# Fitting an antibody to an antibiotic biosynthesis monooxygenase

A glutamate stood at the start of a strand, just beyond a largely hydrophobic stretch of helix. It was the most distinctive residue of this site on an antibiotic biosynthesis monooxygenase from Ignavibacteria, whose sequence here may represent a single domain. The binder was an antibody Fv. All structures and outcomes were computed predictions, with nothing measured at the bench.

Target sequence: MNILRITALANPEKELELKQALKSALDKTSRFEGVKNCCCKSIFEENIFHVEQEWESSSSLQSYLNSKEFQFLIGAITVLGELIEQKIINATSVEEIQ

Starting antibody: VH: EVQLQESGPGLVKPSETLSLTCTVSGFSVSINVVSWVRQPPGKGLEWLGVMTGFGFIDYNSVFKSRLTISKDNSKNQVSLKLSSVTAADTAVYYCARVNTTINVPEYWGQGTLVTVSS VL: DIVLTQSPDSLAVSLGERATINCRASESLLRLGKNLLHWFQQKPGQPPKLLIYRASTRASGIPDRFSGSGSRTDFTLTISSLQAEDVAVYYCHQTLKSPRTFGGGTKVEIK

Predicted complex (target, then binder):
Amino acid sequence: MNILRITALANPEKELELKQALKSALDKTSRFEGVKNCCCKSIFEENIFHVEQEWESSSSLQSYLNSKEFQFLIGAITVLGELIEQKIINATSVEEIQ
Amino acid sequence: EVQLQESGPGLVKPSETLSLTCTVSGFSVSINVVSWVRQPPGKGLEWLGVMTGFGFIDYNSVFKSRLTISKDNSKNQVSLKLSSVTAADTAVYYCARVNTTINVPEYWGQGTLVTVSS
Amino acid sequence: DIVLTQSPDSLAVSLGERATINCRASESLLRLGKNLLHWFQQKPGQPPKLLIYRASTRASGIPDRFSGSGSRTDFTLTISSLQAEDVAVYYCHQTLKSPRTFGGGTKVEIK
């Protein structure tokens, strides 16, 4: 399983606009073949947004990274804030604690 | 190869609208981030604004009431309009593609001088 | 607006000697371990060229005689051994807040 993790810092006074753009971007991502989960969490006082997407395969994630949908996400972050970090985490196993 | 080229009238009368076009090659304005920066003769750089191909725009608040940034995807162009110009708007105007990973203008046009004079 | 104050306004340095340029921000540019301060070089008749991003990382193709340092509000660009082609105006630039302002510039000349 491949996890895309992005940290974005909103410019002051752009927090709500970035939040709306990220919601739209995640809605677009949710329609991609091979995505298992998309979420965004924010710490409003710090203007920080954490985007996390779980992908079934490296090939499906790479298809997304070359897409207009990904460029929409990155472009919104670039204009309304700052892209602080983006990374791919390759998990060999995932277990739920029962 | 990434290239940007500014074009415009060169001379604009006070109170009129300055209108510039940035024509790009090697990338698409429909999906990339373009910024406008100006430089009055003999002076420093002044950031005007930034736009994505998807319609997100941020203007320098000093100019926001007079400034419009727009795009034309079919011509692969970004445009700048600055209304009600004065002599203080005389400058070299640059467009630049922003590197979205580090959020800085990285590929710049050569710039075009606009002189505001009667 | 974040004001970037550069010093000196101009600097004359002998070939092969060290040039030091300072930039002071009106508020901290440090966010999540990153300093959102960048350096540009502008030669006469040319557009600005990126030298250093995020305070200390050299852009691709920039000689290692250029280095950046500092954090929060105080930043320095250093040219360790000035070459003739380094005659230019140097600008700091911040991307933390809109408007994304530039410093006033520092002109570097050969003494």

HC and LC mark the antibody's heavy- and light-chain residues, numbered sequentially along each chain; residues without a chain label belong to the target. At the outset, the glutamate, Glu82, formed a salt bridge with LC Arg54 and hydrogen bonds with LC Thr95 and HC Asn103, while CDR-H2 covered the helix around Val79. Each trial was made from, and compared with, the best design so far, called the incumbent.

## Trial 1: HC position 50

Replacing HC Val50 with Ile gave a predicted gain, and the variant became the incumbent. Both side chains rested against the target's Val79 from CDR-H2. Isoleucine keeps valine's branched shape and adds one carbon, so it probably filled this hydrophobic contact more snugly.

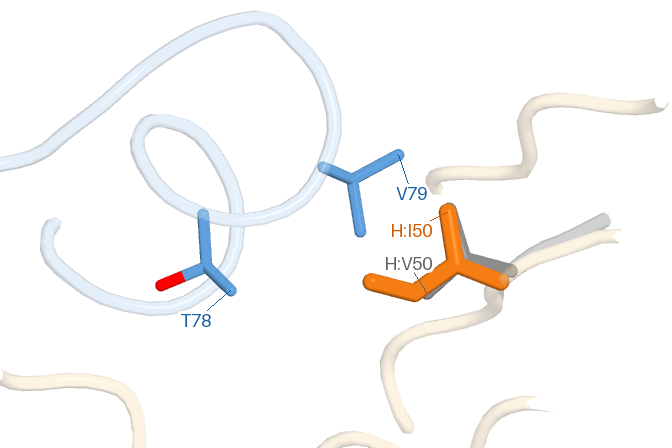
HC Val50 to Ile beside Thr78 and Val79, with the old side chain gray, the new one orange and the target's residues blue. These views use one predicted model apiece and draw its polar contacts as dashes; the description keeps to bonds found in a majority of the models.

## Trial 2: LC position 97

LC Lys97 to Arg left the ranking essentially unchanged and was not kept. In CDR-L3, arginine preserved lysine's contact with Pro12 and added a salt bridge to Glu13. Charge pairs on exposed loops compete with water, which may explain why this one brought no evident benefit.

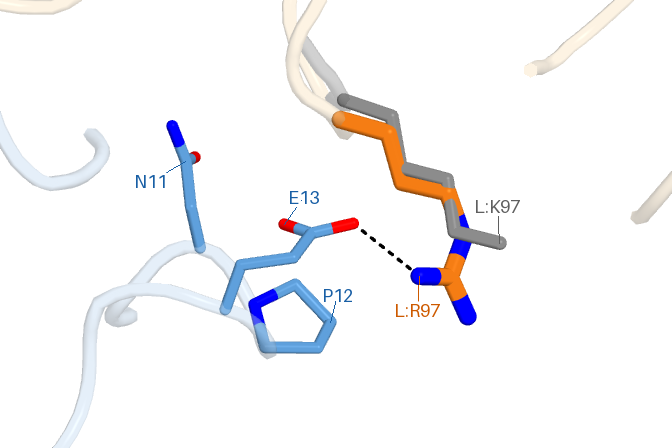
LC Lys97 to Arg, shown with Asn11, Pro12 and Glu13.

## Trial 3: HC position 52

With HC Thr52 changed to Lys, the antibody was far less likely to bind, by the model, and the incumbent stayed. Threonine had lain against Gly75 and Val79, whereas the variant could not be placed reliably at all. Glycine lets a partner approach a helix closely, and a long, charged side chain probably had no room there.

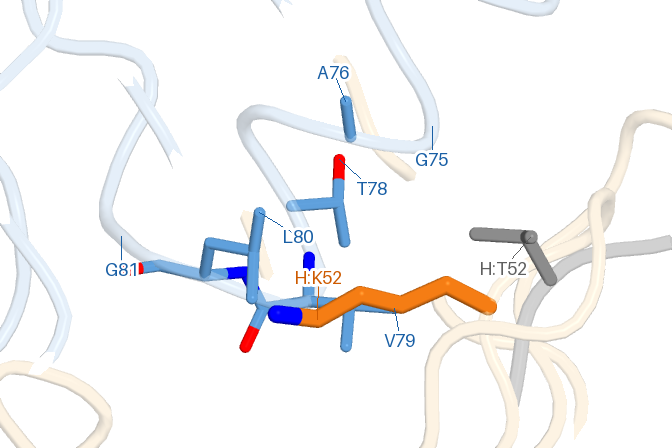
HC Thr52 to Lys, laid onto the earlier design's pose, with Gly75, Ala76, Thr78 and Val79.

## Trial 4: LC position 100

LC Arg100 to Lys ranked lower and was dropped. From CDR-L3, arginine had hydrogen-bonded to the backbone of Thr78 and Val79 near the helix's end. Lysine only grazed Asn11, Gly81 and Glu82, and HC Asn103 lost its packing against Thr78. Since the charge was conserved, arginine's reach and broad hydrogen-bonding group seemed to be what mattered.

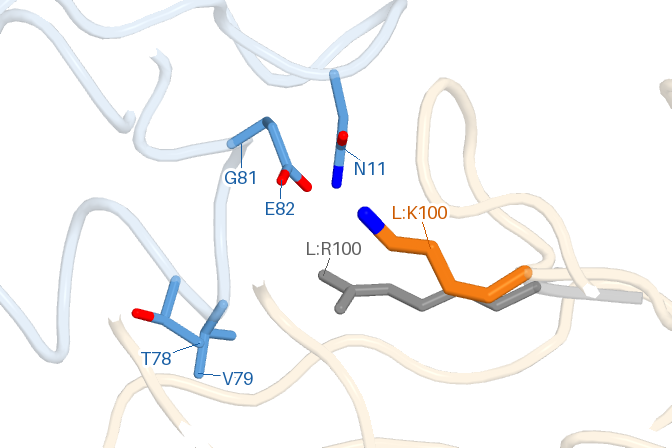
LC Arg100 to Lys among Asn11, Thr78, Val79, Gly81 and Glu82.

## Trial 5: LC position 36

Changing LC Leu36 to Ile was predicted to be advantageous, making this the new incumbent. The CDR-L1 residue leaned on Glu82 before and after, while elsewhere HC Ile31 lost its packing against Gln71. These contacts did not explain the gain, though earlier branching may have suited the space beside the glutamate.

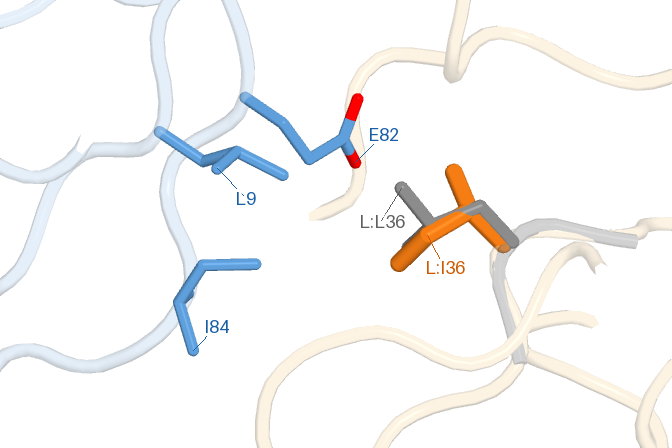
LC Leu36 to Ile near Leu9, Glu82 and Ile84.

## Trial 6: HC positions 31 and 52, LC position 96

HC Ile31 to Thr, HC Thr52 to Ser and LC Leu96 to Ile together ranked higher, and all were carried forward. In CDR-H1, threonine settled against Gln71, which isoleucine had only brushed. Serine stayed on Gly75 but gave up Val79, and LC Ile96 remained marginal, near Asn11 and Pro12. A smaller residue may have suited the close approach to Gly75, but no replacement could be credited individually.

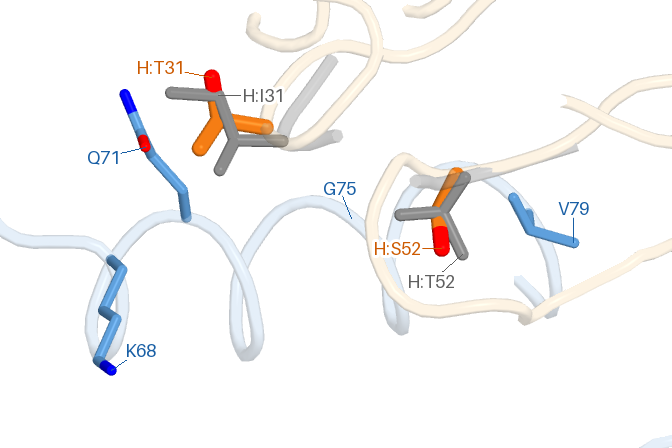
HC Thr52 to Ser and HC Ile31 to Thr, with Lys68, Gln71, Gly75 and Val79.

## Trial 7: LC position 34

LC Lys34 to Arg made no real difference to predicted binding, so lysine stayed. Arginine retained this CDR-L1 position's contact with Ile84, adding a hydrogen bond to its backbone and a salt bridge to Glu85. The cost of pulling polar groups out of water may have offset the new bonds.

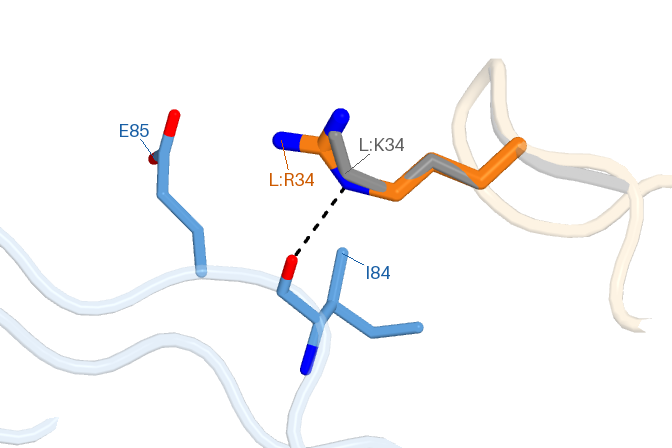
LC Lys34 to Arg alongside Ile84 and Glu85.

## Trial 8: HC position 57

HC Ile57 to Pro produced a large predicted loss and was discarded. Isoleucine had scarcely reached Val79. With proline came a backbone hydrogen bond to Lys14, but the antibody shifted: HC Ser52 left Gly75, and HC Phe54 left Lys68 and Gln71, although CDR-H1 gained contacts along the helix. Proline's rigid backbone probably distorted CDR-H2.

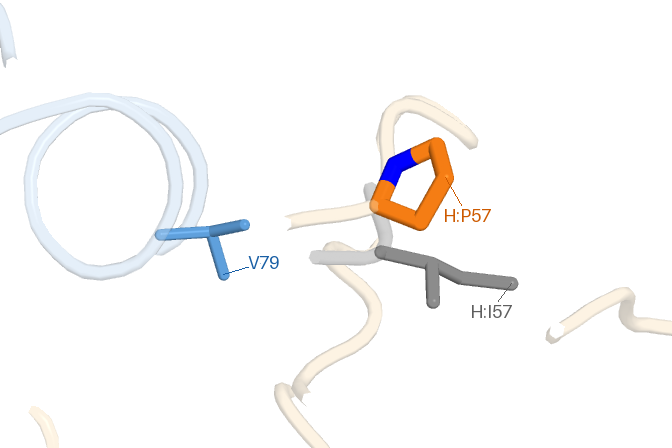
HC Ile57 to Pro, shown with Val79.

## Trial 9: HC position 33, LC positions 96 and 100

Combining HC Val33 to Thr, LC Ile96 to Leu and LC Arg100 to Lys gave what was expected to be a much weaker binder, and none was kept. Threonine loosened valine's contact with Thr78, while leucine stayed peripheral. Lysine bonded to Asn11 instead of the helix backbone, and LC Thr95 lost its hydrogen bond to Glu82. The lysine had already been unfavorable alone; the others' shares could not be separated.

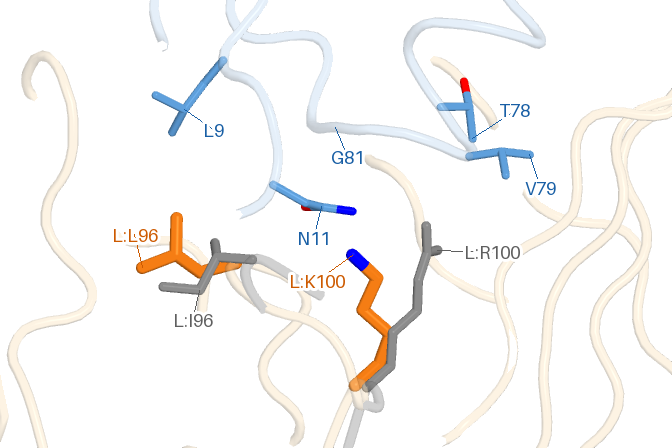
LC Arg100 to Lys and LC Ile96 to Leu, with Leu9, Asn11, Thr78, Val79 and Gly81.

## Trial 10: HC positions 99 and 100, LC position 95

HC Asn99 to Ser, HC Thr100 to Ile and LC Thr95 to Ser were jointly predicted to be damaging, and the incumbent held. In CDR-H3, HC position 99 made no lasting target contact either way, while HC Ile100 kept Ile74 but lost Thr78. LC Ser95 still hydrogen-bonded to Glu82, yet HC Asn103 no longer packed against it. Looser CDR-H3 packing was a plausible cause, though no single replacement could be blamed.

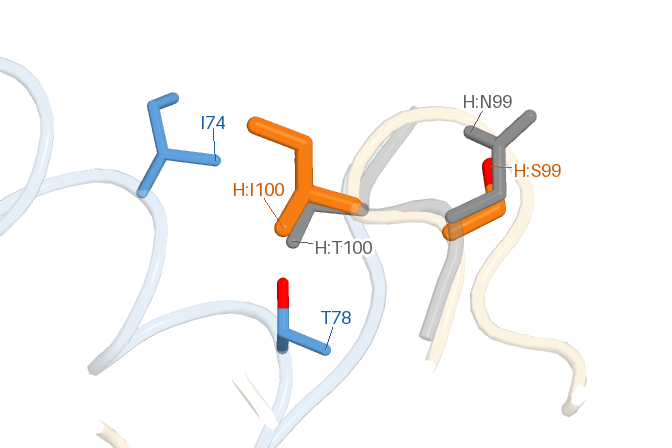
HC Thr100 to Ile and HC Asn99 to Ser, with Ile74 and Thr78.

## Trial 11: HC position 31

Returning HC Thr31 to Ile ranked about level with the incumbent, which kept threonine. Both residues lay against Gln71, so this contact apparently did not need a hydroxyl. That suggested the gain in trial 6 owed more to the other replacements.

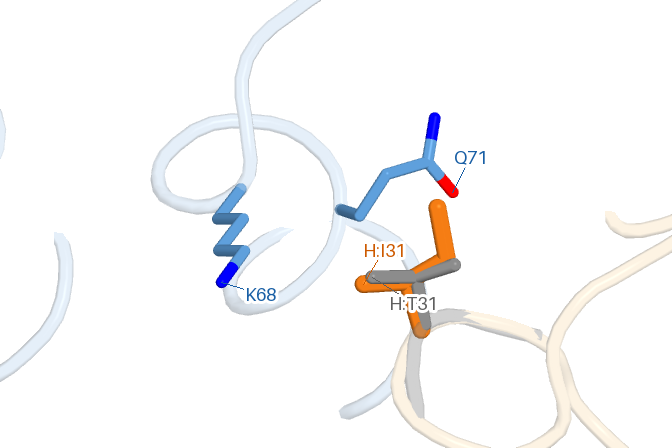
HC Thr31 to Ile near Lys68 and Gln71.

## Trial 12: HC position 56

HC Phe56 to Ile was predicted to be tolerated, without displacing the incumbent. The CDR-H2 ring had occupied a hydrophobic patch formed by Ala21, Phe72, Ala76, Val79 and Leu80. Isoleucine reached all but Ala21, suggesting that nonpolar bulk mattered more than aromaticity.

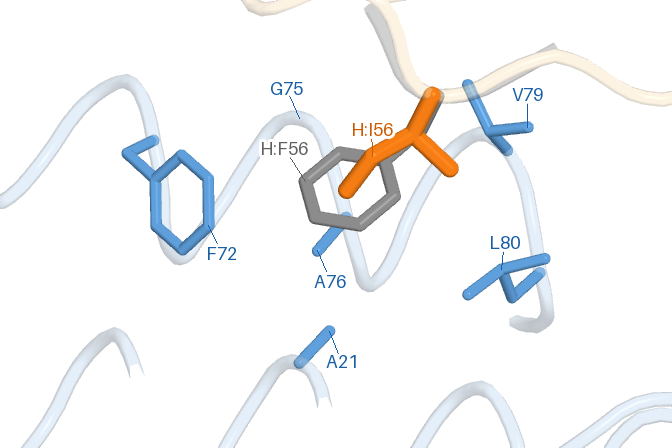
HC Phe56 to Ile with Ala21, Phe72, Ala76, Val79 and Leu80.

## Trial 13: HC positions 50, 52 and 56

A variant carrying HC Ile50 to Phe, HC Ser52 to Lys and HC Phe56 to Leu ranked far lower and was set aside. The original residues had covered Val79, Gly75 and the hydrophobic patch, but no dependable binding arrangement emerged for the new ones. The lysine had done likewise alone in trial 3 and could have sufficed, leaving the other replacements unjudged.

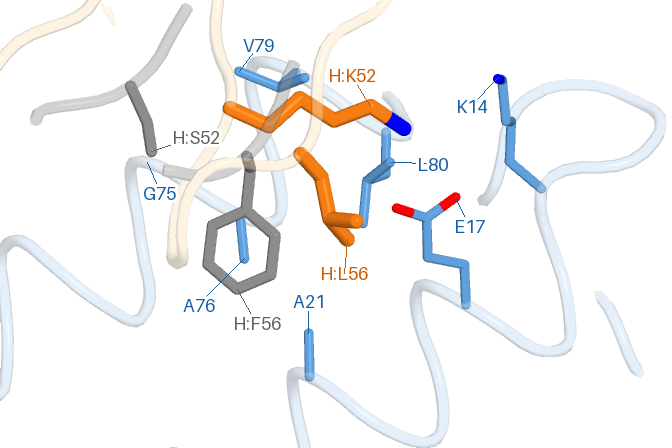
HC Phe56 to Leu and HC Ser52 to Lys, laid onto the earlier design's pose, with Ala21, Gly75, Ala76, Val79 and Leu80.

## Trial 14: HC position 50

HC Ile50 to Trp made binding much less likely, by the model, so isoleucine remained. Tryptophan kept the Val79 contact and hydrogen-bonded to its backbone. Other contacts appeared, including a hydrogen bond from HC Asp58 to Asn11, but LC Arg100 lost its bond to the Thr78 backbone. A space that had welcomed one extra carbon was probably crowded by a double ring.

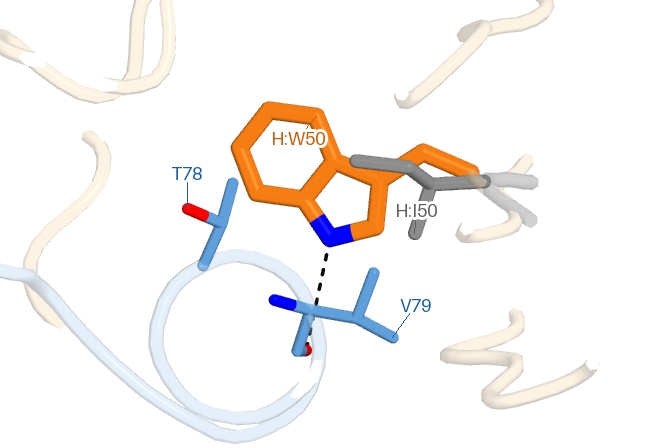
HC Ile50 to Trp beside Thr78 and Val79.

## Trial 15: HC position 54

The predicted effect of HC Phe54 to Leu was neutral, and it was not adopted. Phenylalanine had spanned Lys68, Gln71 and Phe72; leucine held only Phe72, which HC Phe56 now lost. CDR-H1 may have compensated, as HC Thr31 hydrogen-bonded to Gln71 and reached Phe72, and HC Val33 met Gly75.

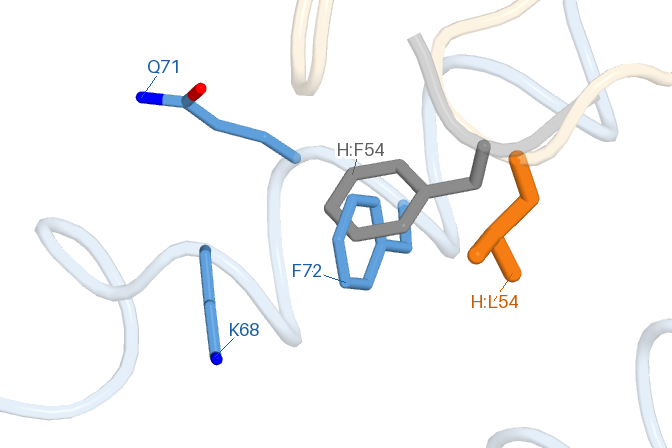
HC Phe54 to Leu with Lys68, Gln71 and Phe72.

## Trial 16: LC position 31

LC Arg31 to Leu was expected to give a weaker binder and was not retained. Either side chain reached Leu9 from CDR-L1, and the variant even gained a backbone hydrogen bond between LC Ile96 and Asn11. The contacts left this loss unexplained.

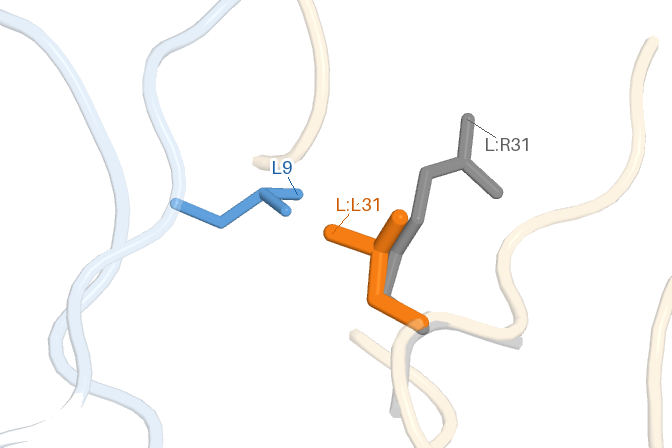
LC Arg31 to Leu next to Leu9.

## Trial 17: HC position 58, LC positions 36 and 95

HC Asp58 to Tyr, LC Ile36 to Val and LC Thr95 to Trp together brought a large predicted loss and were discarded. Tyrosine traded the Lys14 salt bridge for packing against Asn11, Lys14 and Val79 and a hydrogen bond to Glu13. Valine still touched Glu82, but tryptophan gave up the hydrogen bond to it, bonding to the Thr78 and Gly81 backbone instead. Lost polar pairings and added bulk may both have contributed.

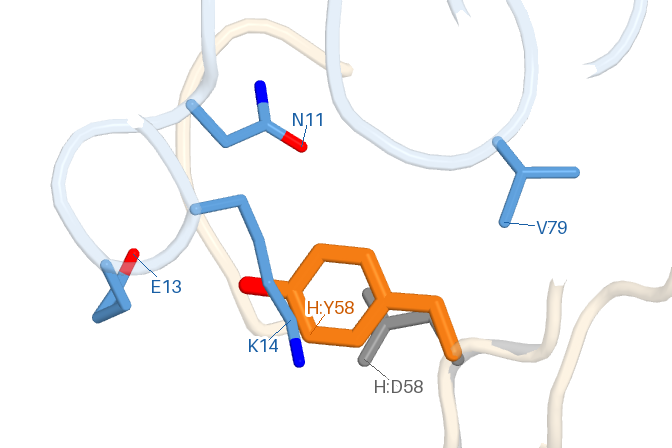
HC Asp58 to Tyr with Asn11, Glu13, Lys14 and Val79.

## The final design

The best design was the incumbent from trial 6, carrying HC Ile31 to Thr, HC Val50 to Ile, HC Thr52 to Ser, LC Leu36 to Ile and LC Leu96 to Ile. It ranked far higher than the start, and its interface was predicted with confidence.

Final antibody: VH: EVQLQESGPGLVKPSETLSLTCTVSGFSVSTNVVSWVRQPPGKGLEWLGIMSGFGFIDYNSVFKSRLTISKDNSKNQVSLKLSSVTAADTAVYYCARVNTTINVPEYWGQGTLVTVSS VL: DIVLTQSPDSLAVSLGERATINCRASESLLRLGKNILHWFQQKPGQPPKLLIYRASTRASGIPDRFSGSGSRTDFTLTISSLQAEDVAVYYCHQTIKSPRTFGGGTKVEIK

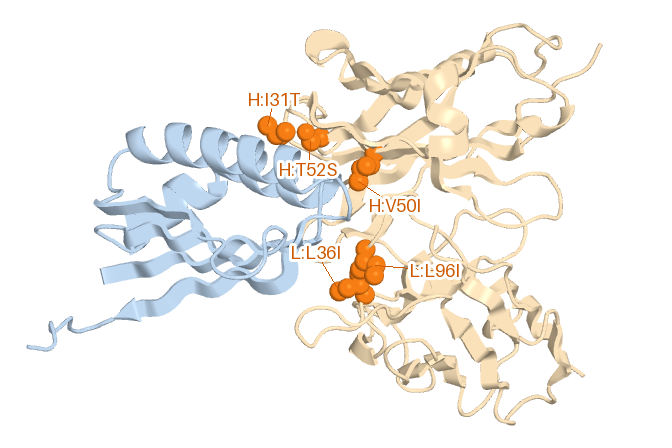
The whole final complex, with the target pale blue, the antibody pale orange and side chains that differ from the start as orange spheres.

## What the target wants from a binder

Along the helix, the predictions favored closely fitted side chains: isoleucine at HC position 50 against Val79, a small residue at HC position 52 over Gly75, and sizeable hydrophobic residues, not necessarily aromatic, at HC positions 54 and 56. At the helix's end, they preferred LC Arg100 to lysine for bonding to the Thr78 and Val79 backbone.

The favored design surrounded Glu82 with a positive charge from LC Arg54, hydrogen bonds from LC Thr95 and HC Asn103, and packing from LC Ile36. It also kept LC Arg31 against Leu9, HC Val33 and HC Thr100 against Thr78, and HC Asp58 paired with Lys14, although those heavy-chain residues were changed only in combinations.

Extra salt bridges to Glu13 or Glu85 offered no predicted advantage. The replacements most clearly worth avoiding, by the model, were in CDR-H2: tryptophan at HC position 50, lysine at HC position 52 and proline at HC position 57.